The target is a bacterial UPF0175 family protein.

Target sequence: MEETVTITIPASIRQMLNRTPEEIGRDLRLYAALMMFRLGKLSSGAAAEMAGIPRVMFLDLCADYGIPISQITAEEL

Starting minibinder: SNLVIAQKFDSKKVSKEILKDFIKFILHLSPLFVVEVSSEEDDSMEEVLEEAKEEVKEENNEELYKEFREPLGIPDLNN

A model of the two together, with the target as the first chain:
């Protein structure tokens, strides 16, 4: 079953984002996933699924944002 | 004109607790963002949204969310 979260971004902010609607949606999910992973609320696999990207790519982004990946067990590697 | 983005989640893969945290993230990014919810099965997402709104009012994590506003290009509107 499907849950929908609808986000309305005002025009003044939209003009500053310089991205397509699809890019904005992906970035919002990615950054939410990064934050939730940083807080220990999601495993790396679940966070990657929320972000809609492969787990390896998500982990590369964690490194770029300085998010510690040492909390990832050898089992998840 | 305003931008309206629908983000869809599979309820079998993403729990309502996780969706609440996603909503809180969005609400922390800007007080001008408007979030609405719907579900194919029931109205429980409305409770999740209201809980998220109340939690955002009580939370004091501005520094955490600030680091995500800049990469997204979202201005700080606290004045």
């Amino acid at each position: 079953m499907e849950e929908t979260v609808t986000i309305t971004i005002p025009a003044s902010i939209r003009q500053m984002l310089n991205r397509t609607p699809e890019e904005i949606g992906r970035d919002l999910r990615l950054y939410a996933a990064l934050m939730m992973f940083r807080l220990g609320k999601l495993s790396s696999g679940a966070a990657a699924e929320m972000a809609g990207i492969p787990r390896v790519m998500f982990l590369d982004l964690c490194a770029d944002y300085g998010i510690p990946i040492s909390q990832i067990t050898a089992e998840e590697l | 004109s305003n931008l309206v983005i629908a983000q869809k989640f599979d309820s079998k893969k993403v729990s309502k607790e996780i969706l609440k945290d996603f909503i809180k993230f969005i609400l922390h990014l800007s007080p001008l963002f408007v979030v609405e919810v719907s579900s194919e099965e029931d109205d429980s997402m409305e409770e999740v949204l209201e809980e998220a709104k109340e939690e955002v009012k009580e939370e004091n994590n501005e520094e955490l969310y600030k680091e995500f506003r800049e990469p997204l290009g979202i201005p700080d509107l606290n004045n």

Every structure and binding outcome described here comes from prediction; none has been measured.

## Step 1: S11L/S30I/S38Y/E40F

The binder carrying S11L/S30I/S38Y/E40F ranks worse than the starting design, which remains the parent. In the parent, S11 in a loop, S38 in the second strand and E40 just beyond it make backbone hydrogen bonds to target M1, T4 and E2, respectively. These disappear: L11 only rests against target E3, Y38 against T6, and F40 hardly reaches the target. Binder position 30 contributes little either way. The larger, greasier side chains probably disturb the strand pairing, though no single mutation can be blamed.

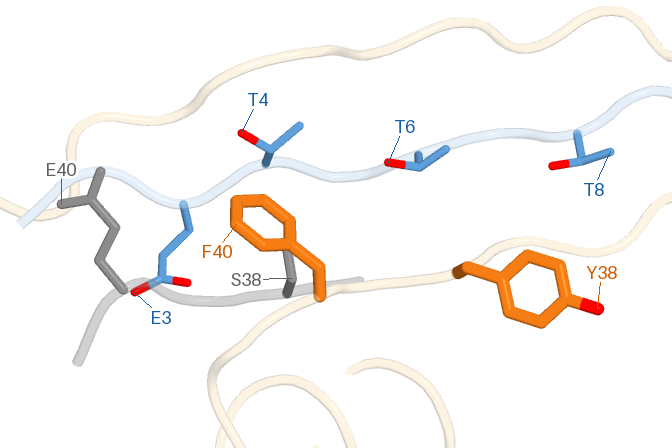
S38Y/E40F near target E3, T4, T6 and T8, with the old binder laid onto the new pose; old side chains are gray, new ones orange and target residues blue. Dashes in these pictures mark polar contacts in a single prediction; only those that persist from model to model count as bonds in the text.

## Step 2: N2D/K12S/L72F/P75A

With N2D/K12S/L72F/P75A, predicted binding is essentially unchanged, and the parent stays. Binder D2 keeps the asparagine's contacts with target T8, P10 and A11, while position 12 has no steady partner in either form. In the third helix, F72 adds target R19 to the leucine's contacts with D27, L28 and Y31. In the tail, A75 gives up the proline's packing against target I13 and M16. Gains and losses may cancel.

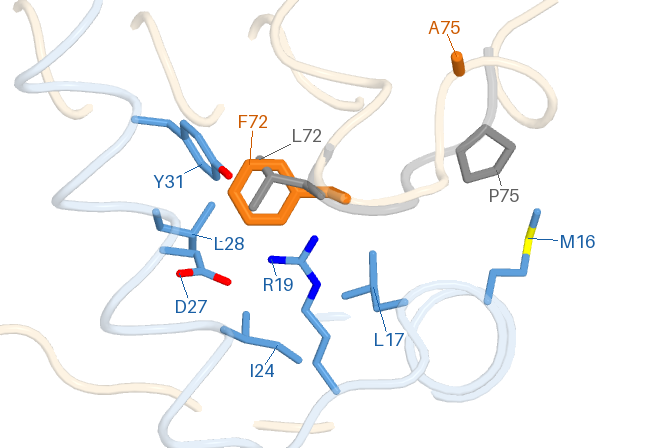
L72F/P75A beside target M16, R19, D27, L28 and Y31.

## Step 3: Q7V

Q7V ranks about level with the parent and is not kept. Position 7 lies in the binder's first strand and pairs with target V5 through the backbone. Valine preserves that bond and the packing against target R29, but no longer reaches G25. A β-branched residue suits a strand, and the glutamine side chain appears dispensable.

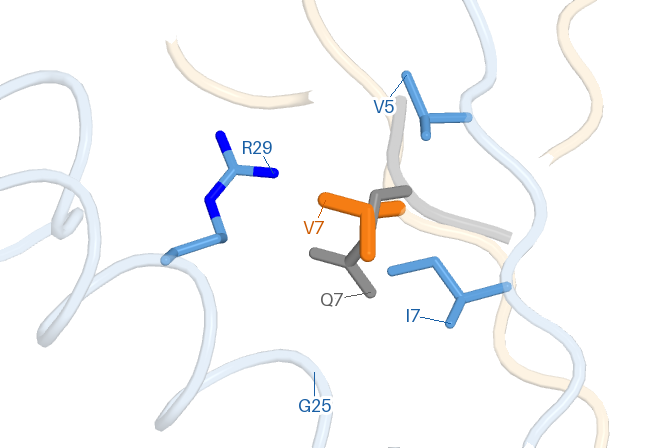
Q7V with target V5, I7, G25 and R29.

## Step 4: S1D

Predicted affinity holds steady with S1D, so the parent is retained. The binder's first residue only grazes target A11 and R14, whether it is serine or aspartate. An acid near an arginine could form a salt bridge, but none appears, perhaps because a chain end is too mobile to hold one.

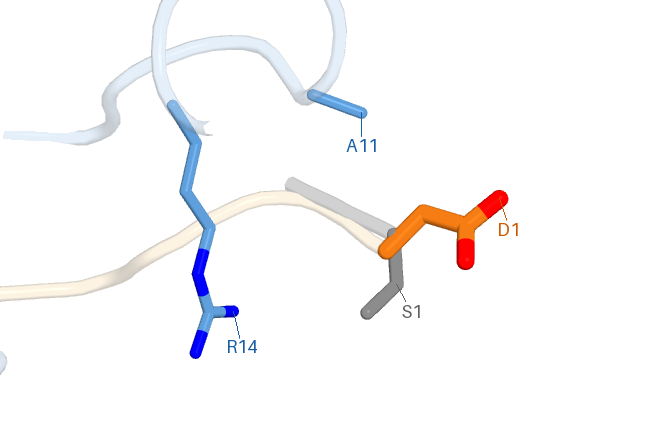
S1D next to target A11 and R14.

## Step 5: P71A

P71A improves predicted binding, and this design becomes the parent. Alanine makes the same contacts as proline, packing against target Y31 and hydrogen bonding to R19 through its backbone. The differences lie elsewhere: binder F68 now also reaches target L34 and Y65, and binder Q7 gains a hydrogen bond to target R29.

Position 71 is in the third helix. Proline lacks the amide hydrogen that a regular helix uses, so alanine plausibly lets this segment settle and seat F68 more fully.

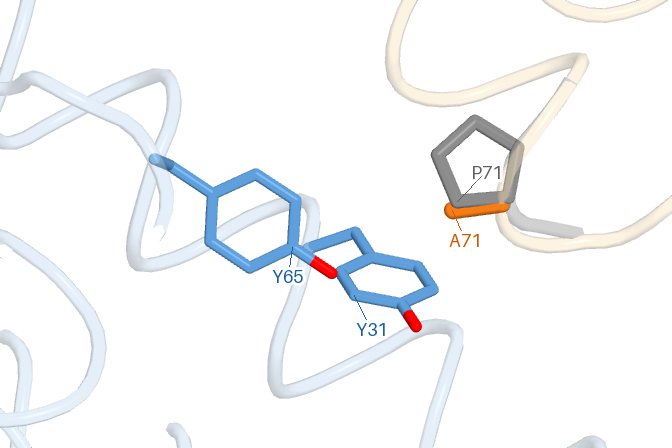
P71A with target Y31 and Y65.

## Step 6: L3Q/S39N/M45F/L72A

Predicted affinity falls with L3Q/S39N/M45F/L72A, and the set is dropped. In the first strand, Q3 keeps the backbone bond to target I9 but loses the leucine's packing against that residue. Binder N39 and F45 still contact target E3, and A72 still touches target Y31 while adding a backbone bond to R19. A polar side chain beside hydrophobic I9 is a plausible cost, although the mutations are not separated here.

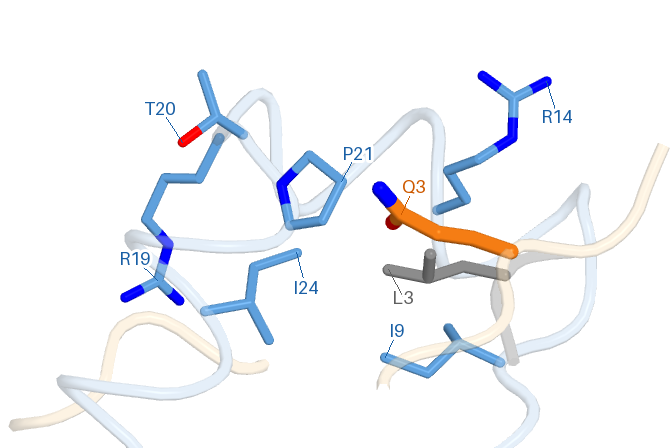
L3Q among target I9, R14, P21 and I24.

## Step 7: I5Y/D21N/F25Y/V34I

The combination I5Y/D21N/F25Y/V34I ranks below the parent and is discarded. Binder Y5 still pairs with target I7, but its side chain trades target I24 for L28. In the first helix, N21 lacks the charge that gave aspartate a salt bridge to target K41. Y25 keeps the phenylalanine's contacts with target Y31, A32 and M35 and adds L28, while I34 preserves the backbone bond to target T8. The missing salt bridge could matter, as could bringing hydroxyl groups to a largely hydrophobic surface.

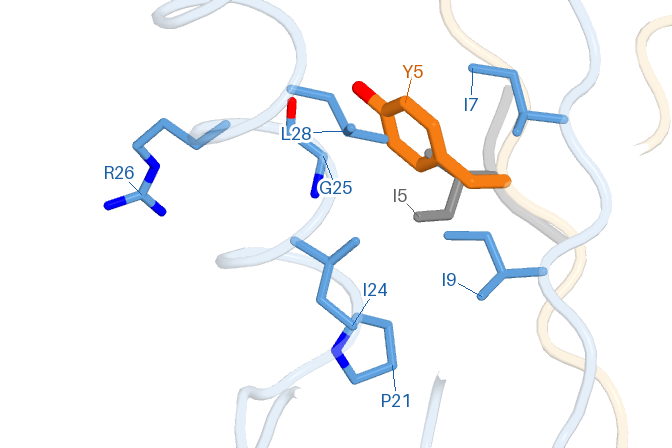
I5Y with target I7, I24, G25 and L28.

## Step 8: S1P/L3V/F9Q/E36Q

S1P/L3V/F9Q/E36Q sharply reduces predicted binding, and the parent stands. Binder P1 gains contact with target R14, and Q36 stays paired with target T6, but the first strand suffers at both ends. V3 loses the backbone bond to target I9. Q9 loses the backbone bond to target E3, along with the phenylalanine's packing against V5 and R29. These losses seem the likeliest cause, though their shares cannot be told from this step.

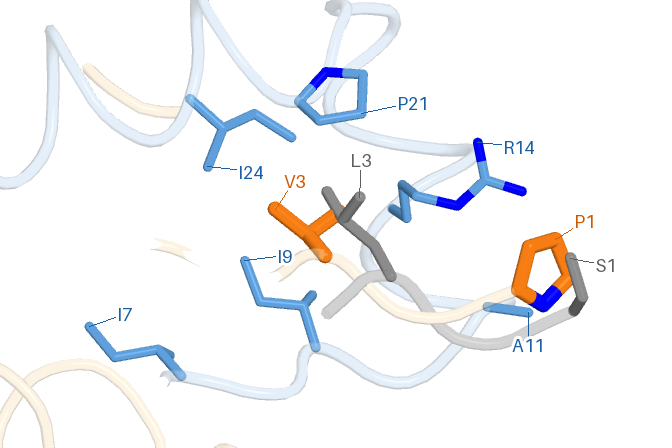
L3V/S1P near target I9, A11, R14 and P21.

## Step 9: Q7V

On the parent that carries P71A, Q7V leaves predicted binding about where it was and is not adopted. Here the glutamine hydrogen bonds to target R29; valine simply packs against that arginine and keeps the backbone pairing with V5. As in step 3, the main chain appears to do the important work at this position.

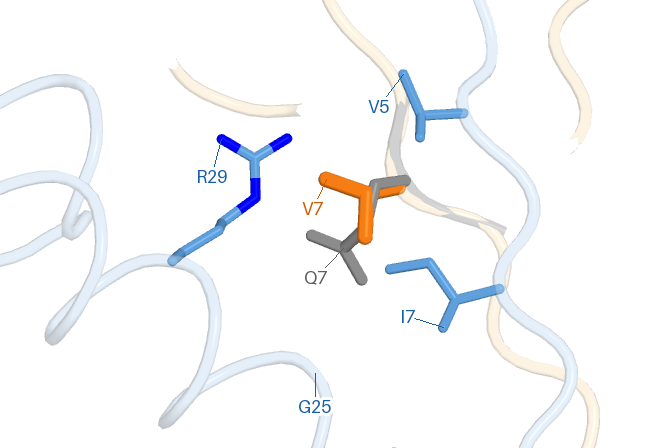
Q7V beside target V5, G25 and R29.

## Step 10: E40R

E40R ranks much the same as the parent, which is kept. Binder E40 sits close to target E2, so reversing its charge removes an unfavorable pairing. However, the arginine scarcely touches E2, forms no salt bridge and loses the glutamate's backbone bond. The effects may offset each other, or this loop position may simply matter little.

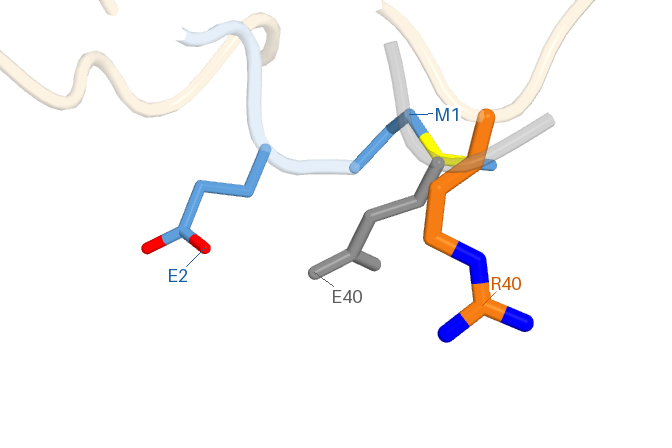
E40R near target M1 and E2.

## Step 11: S11Y

Predicted affinity drops with S11Y, so serine stays. Tyrosine retains the backbone pairing with target M1 and the packing against M1 and E3, but loses the serine side chain's hydrogen bond to the M1 backbone. Nearby, binder K8 and F9 lose contacts with target R29. The ring may be too bulky for this loop, which would also fit the leucine result in step 1.

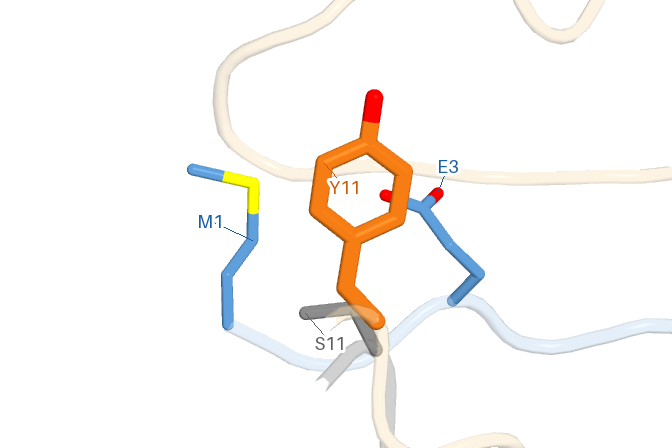
S11Y with target M1 and E3.

## Step 12: F9K

F9K ranks far worse than the parent and is rejected. The phenylalanine packs against target V5 and R29 while its backbone pairs with E3. Lysine keeps none of this and only brushes E3, despite their opposite charges. Binder Q7 and K8 also lose their hydrogen bonds to target R29.

This single mutation shows how much rests on position 9. Together with F9Q in step 8, it suggests that a large hydrophobic side chain anchors this end of the strand.

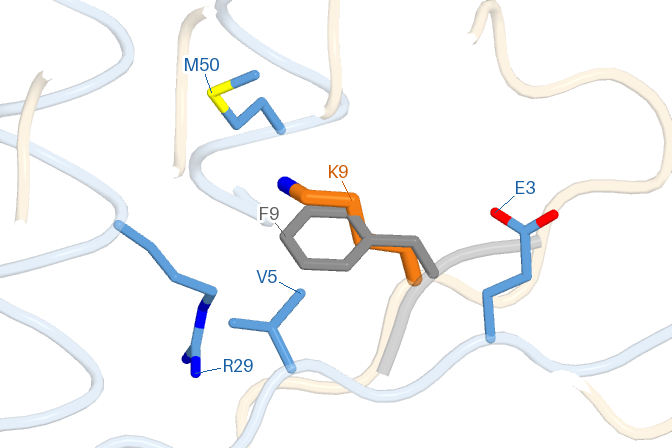
F9K among target E3, V5, R29 and M50.

## Step 13: L3F

With L3F, predicted binding is reduced, and the parent keeps its leucine. Phenylalanine preserves the backbone bond to target I9 and the packing against I9, R14 and P21, and even adds I24. Farther along the strand, though, binder K8 loses its salt bridge to target E2, and both K8 and F9 lose contact with target R29. The larger ring may shift the strand, so that a local gain costs more at a distance.

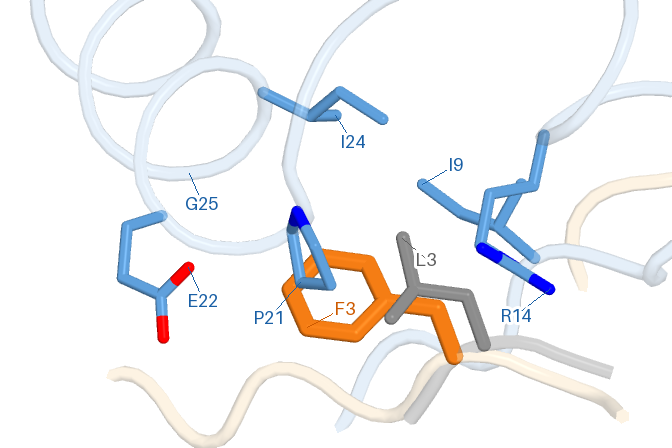
L3F with target I9, R14, P21 and I24.

## Step 14: S11N

S11N makes no real difference to predicted affinity and is not carried forward. Asparagine keeps the backbone pairing with target M1 and replaces the serine's side-chain bond to M1 with one to target E3. Set beside leucine and tyrosine, this suggests that the loop prefers a small polar residue, with some freedom in its hydrogen-bonding partner.

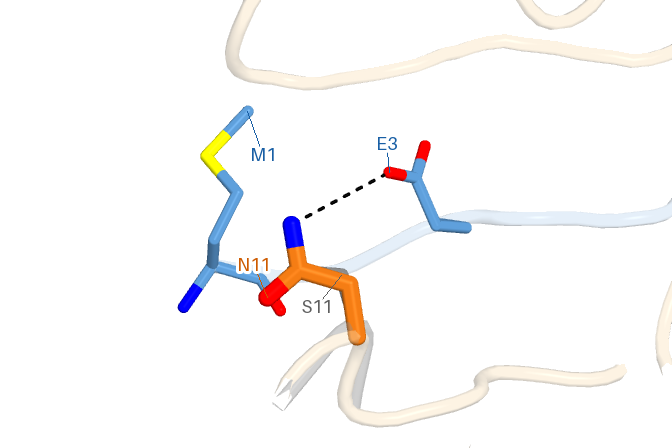
S11N with target M1 and E3.

## Step 15: V4I/A6V/Q7V/E67P

Predicted affinity rises with V4I/A6V/Q7V/E67P, and the whole set passes into the new parent. In the first strand, I4 and V6 touch the target only lightly, and V7 keeps its pairing with target V5 while losing the hydrogen bond to R29. In the third helix, P67 gives up the glutamate's salt bridge to target R38. Elsewhere, binder I5 gains target P21, and binder F33 gains target I7 and M16.

The mutated residues' own contacts do not explain the improvement. A run of β-branched side chains may stabilize the strand in its pairing conformation. Q7V alone is neutral in steps 3 and 9, so the benefit probably needs at least one of the other mutations.

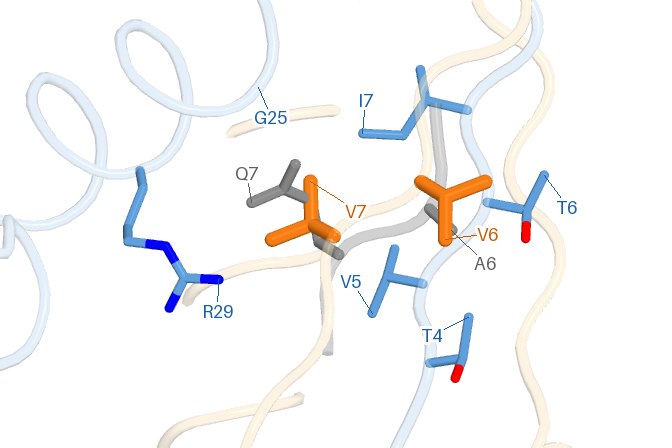
Q7V/A6V along target T4, V5, T6 and I7, with R29.

## Step 16: F68Y

F68Y ranks worse than the new parent and is set aside. Both rings pack against target Y31, L34, M35 and Y65, so the contacts at this third-helix position offer no direct explanation. The added hydroxyl may be costly to bury in such a hydrophobic patch. Binder F33 and L72 also lose contact with target M16, hinting at a small rearrangement.

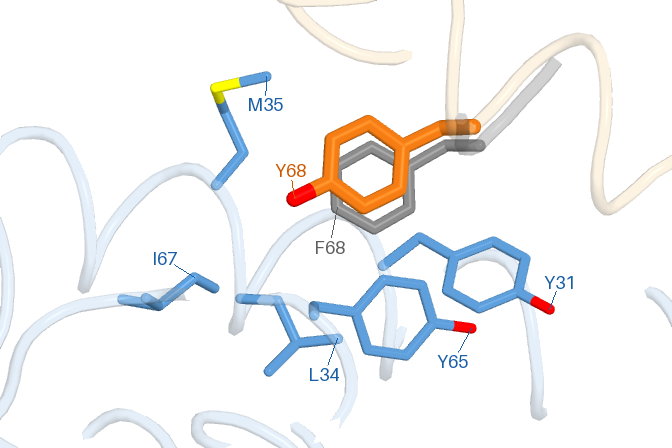
F68Y among target Y31, L34, M35 and Y65.

## Step 17: V7L/L32P/V34S/L72F

Predicted binding is greatly reduced by V7L/L32P/V34S/L72F, and the parent is unchanged. Binder L7 and S34 keep their backbone bonds to target V5 and T8, but each strand loses a β-branched residue. In the loop before the second strand, P32 shifts from target P10 to I13. Binder F72 leaves target M16 and spreads onto L17, R19, I24 and D27. Less stable strands and an altered loop could both contribute.

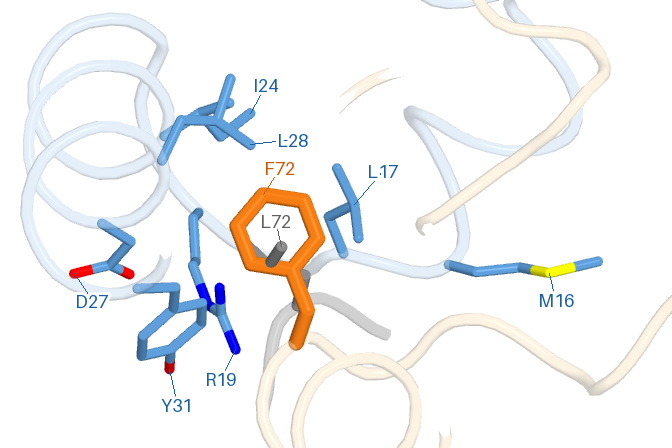
L72F with target M16, L17, R19, I24, D27, L28 and Y31.

## Step 18: L72F

L72F on its own lowers predicted affinity and is not kept. The ring again retains target L28 and Y31, exchanges M16 for L17, R19, I24 and D27, and comes with a backbone bond to R19. Meanwhile binder I5 loses target P21, and binder K8 loses its bond to target R29. Broader contact evidently need not mean a better fit.

The loss is smaller than in step 17, which implicates the other mutations there too. In step 2, L72F belongs to a neutral set on a different parent, so its cost may depend on context.

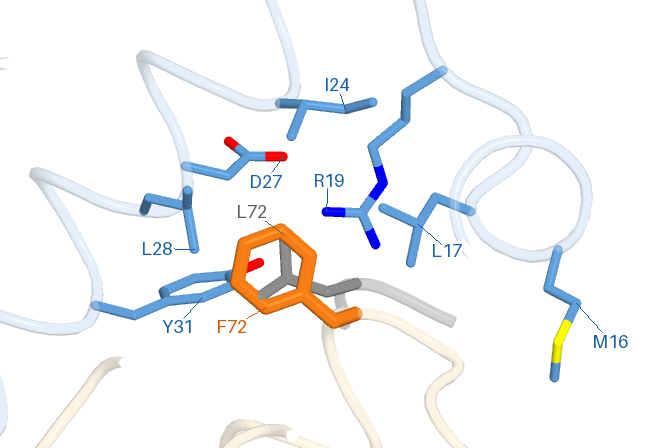
L72F beside target M16, L17, R19, I24, L28 and Y31.

## The final design

The best design is the one from step 15, carrying V4I/A6V/Q7V/E67P/P71A. It ranks far better than the start, and its interface is predicted with confidence.

Final sequence: SNLIIVVKFDSKKVSKEILKDFIKFILHLSPLFVVEVSSEEDDSMEEVLEEAKEEVKEENNEELYKPFREALGIPDLNN

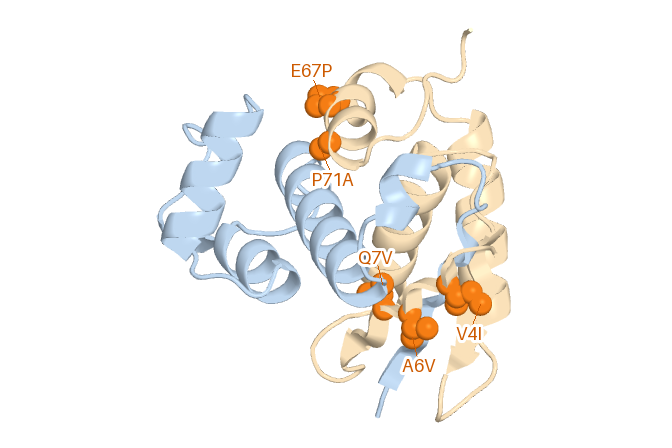
The whole final complex, with the target pale blue, the binder pale orange and side chains that differ from the start as orange spheres.

## What this target wants

The predictions favor a binder that holds the target's N-terminal strand between two strands of its own. Binder positions 3, 5, 7 and 9 pair with target I9, I7, V5 and E3, while positions 34, 36, 38 and 40 pair with T8, T6, T4 and E2. The clearest requirement is a large hydrophobic residue at binder position 9, where phenylalanine covers target V5. Leucine is preferred at position 3 and a small polar residue at 11. β-branched residues appear to suit the strands, though that evidence comes from combined mutations.

Hydrophobic packing carries much of the remaining interface. Binder F22, F25, I26 and F33 cover target V5, I7, I9, L28, Y31, A32 and M35, with a salt bridge from binder D21 to target K41 alongside; none of these binder residues is varied alone. In the third helix, the favored residues around target Y31 are phenylalanine at 68, alanine at 71 and leucine at 72.

The predictions argue against polar or charged residues at binder position 9, a hydroxyl on the ring at 68, and aromatic replacements at 3, 11 and, in the final design, 72. Adding a complementary charge at position 1 or 40 brings no predicted gain. Extra contacts alone are a poor guide, and the designs that rank best keep the strand pairing intact.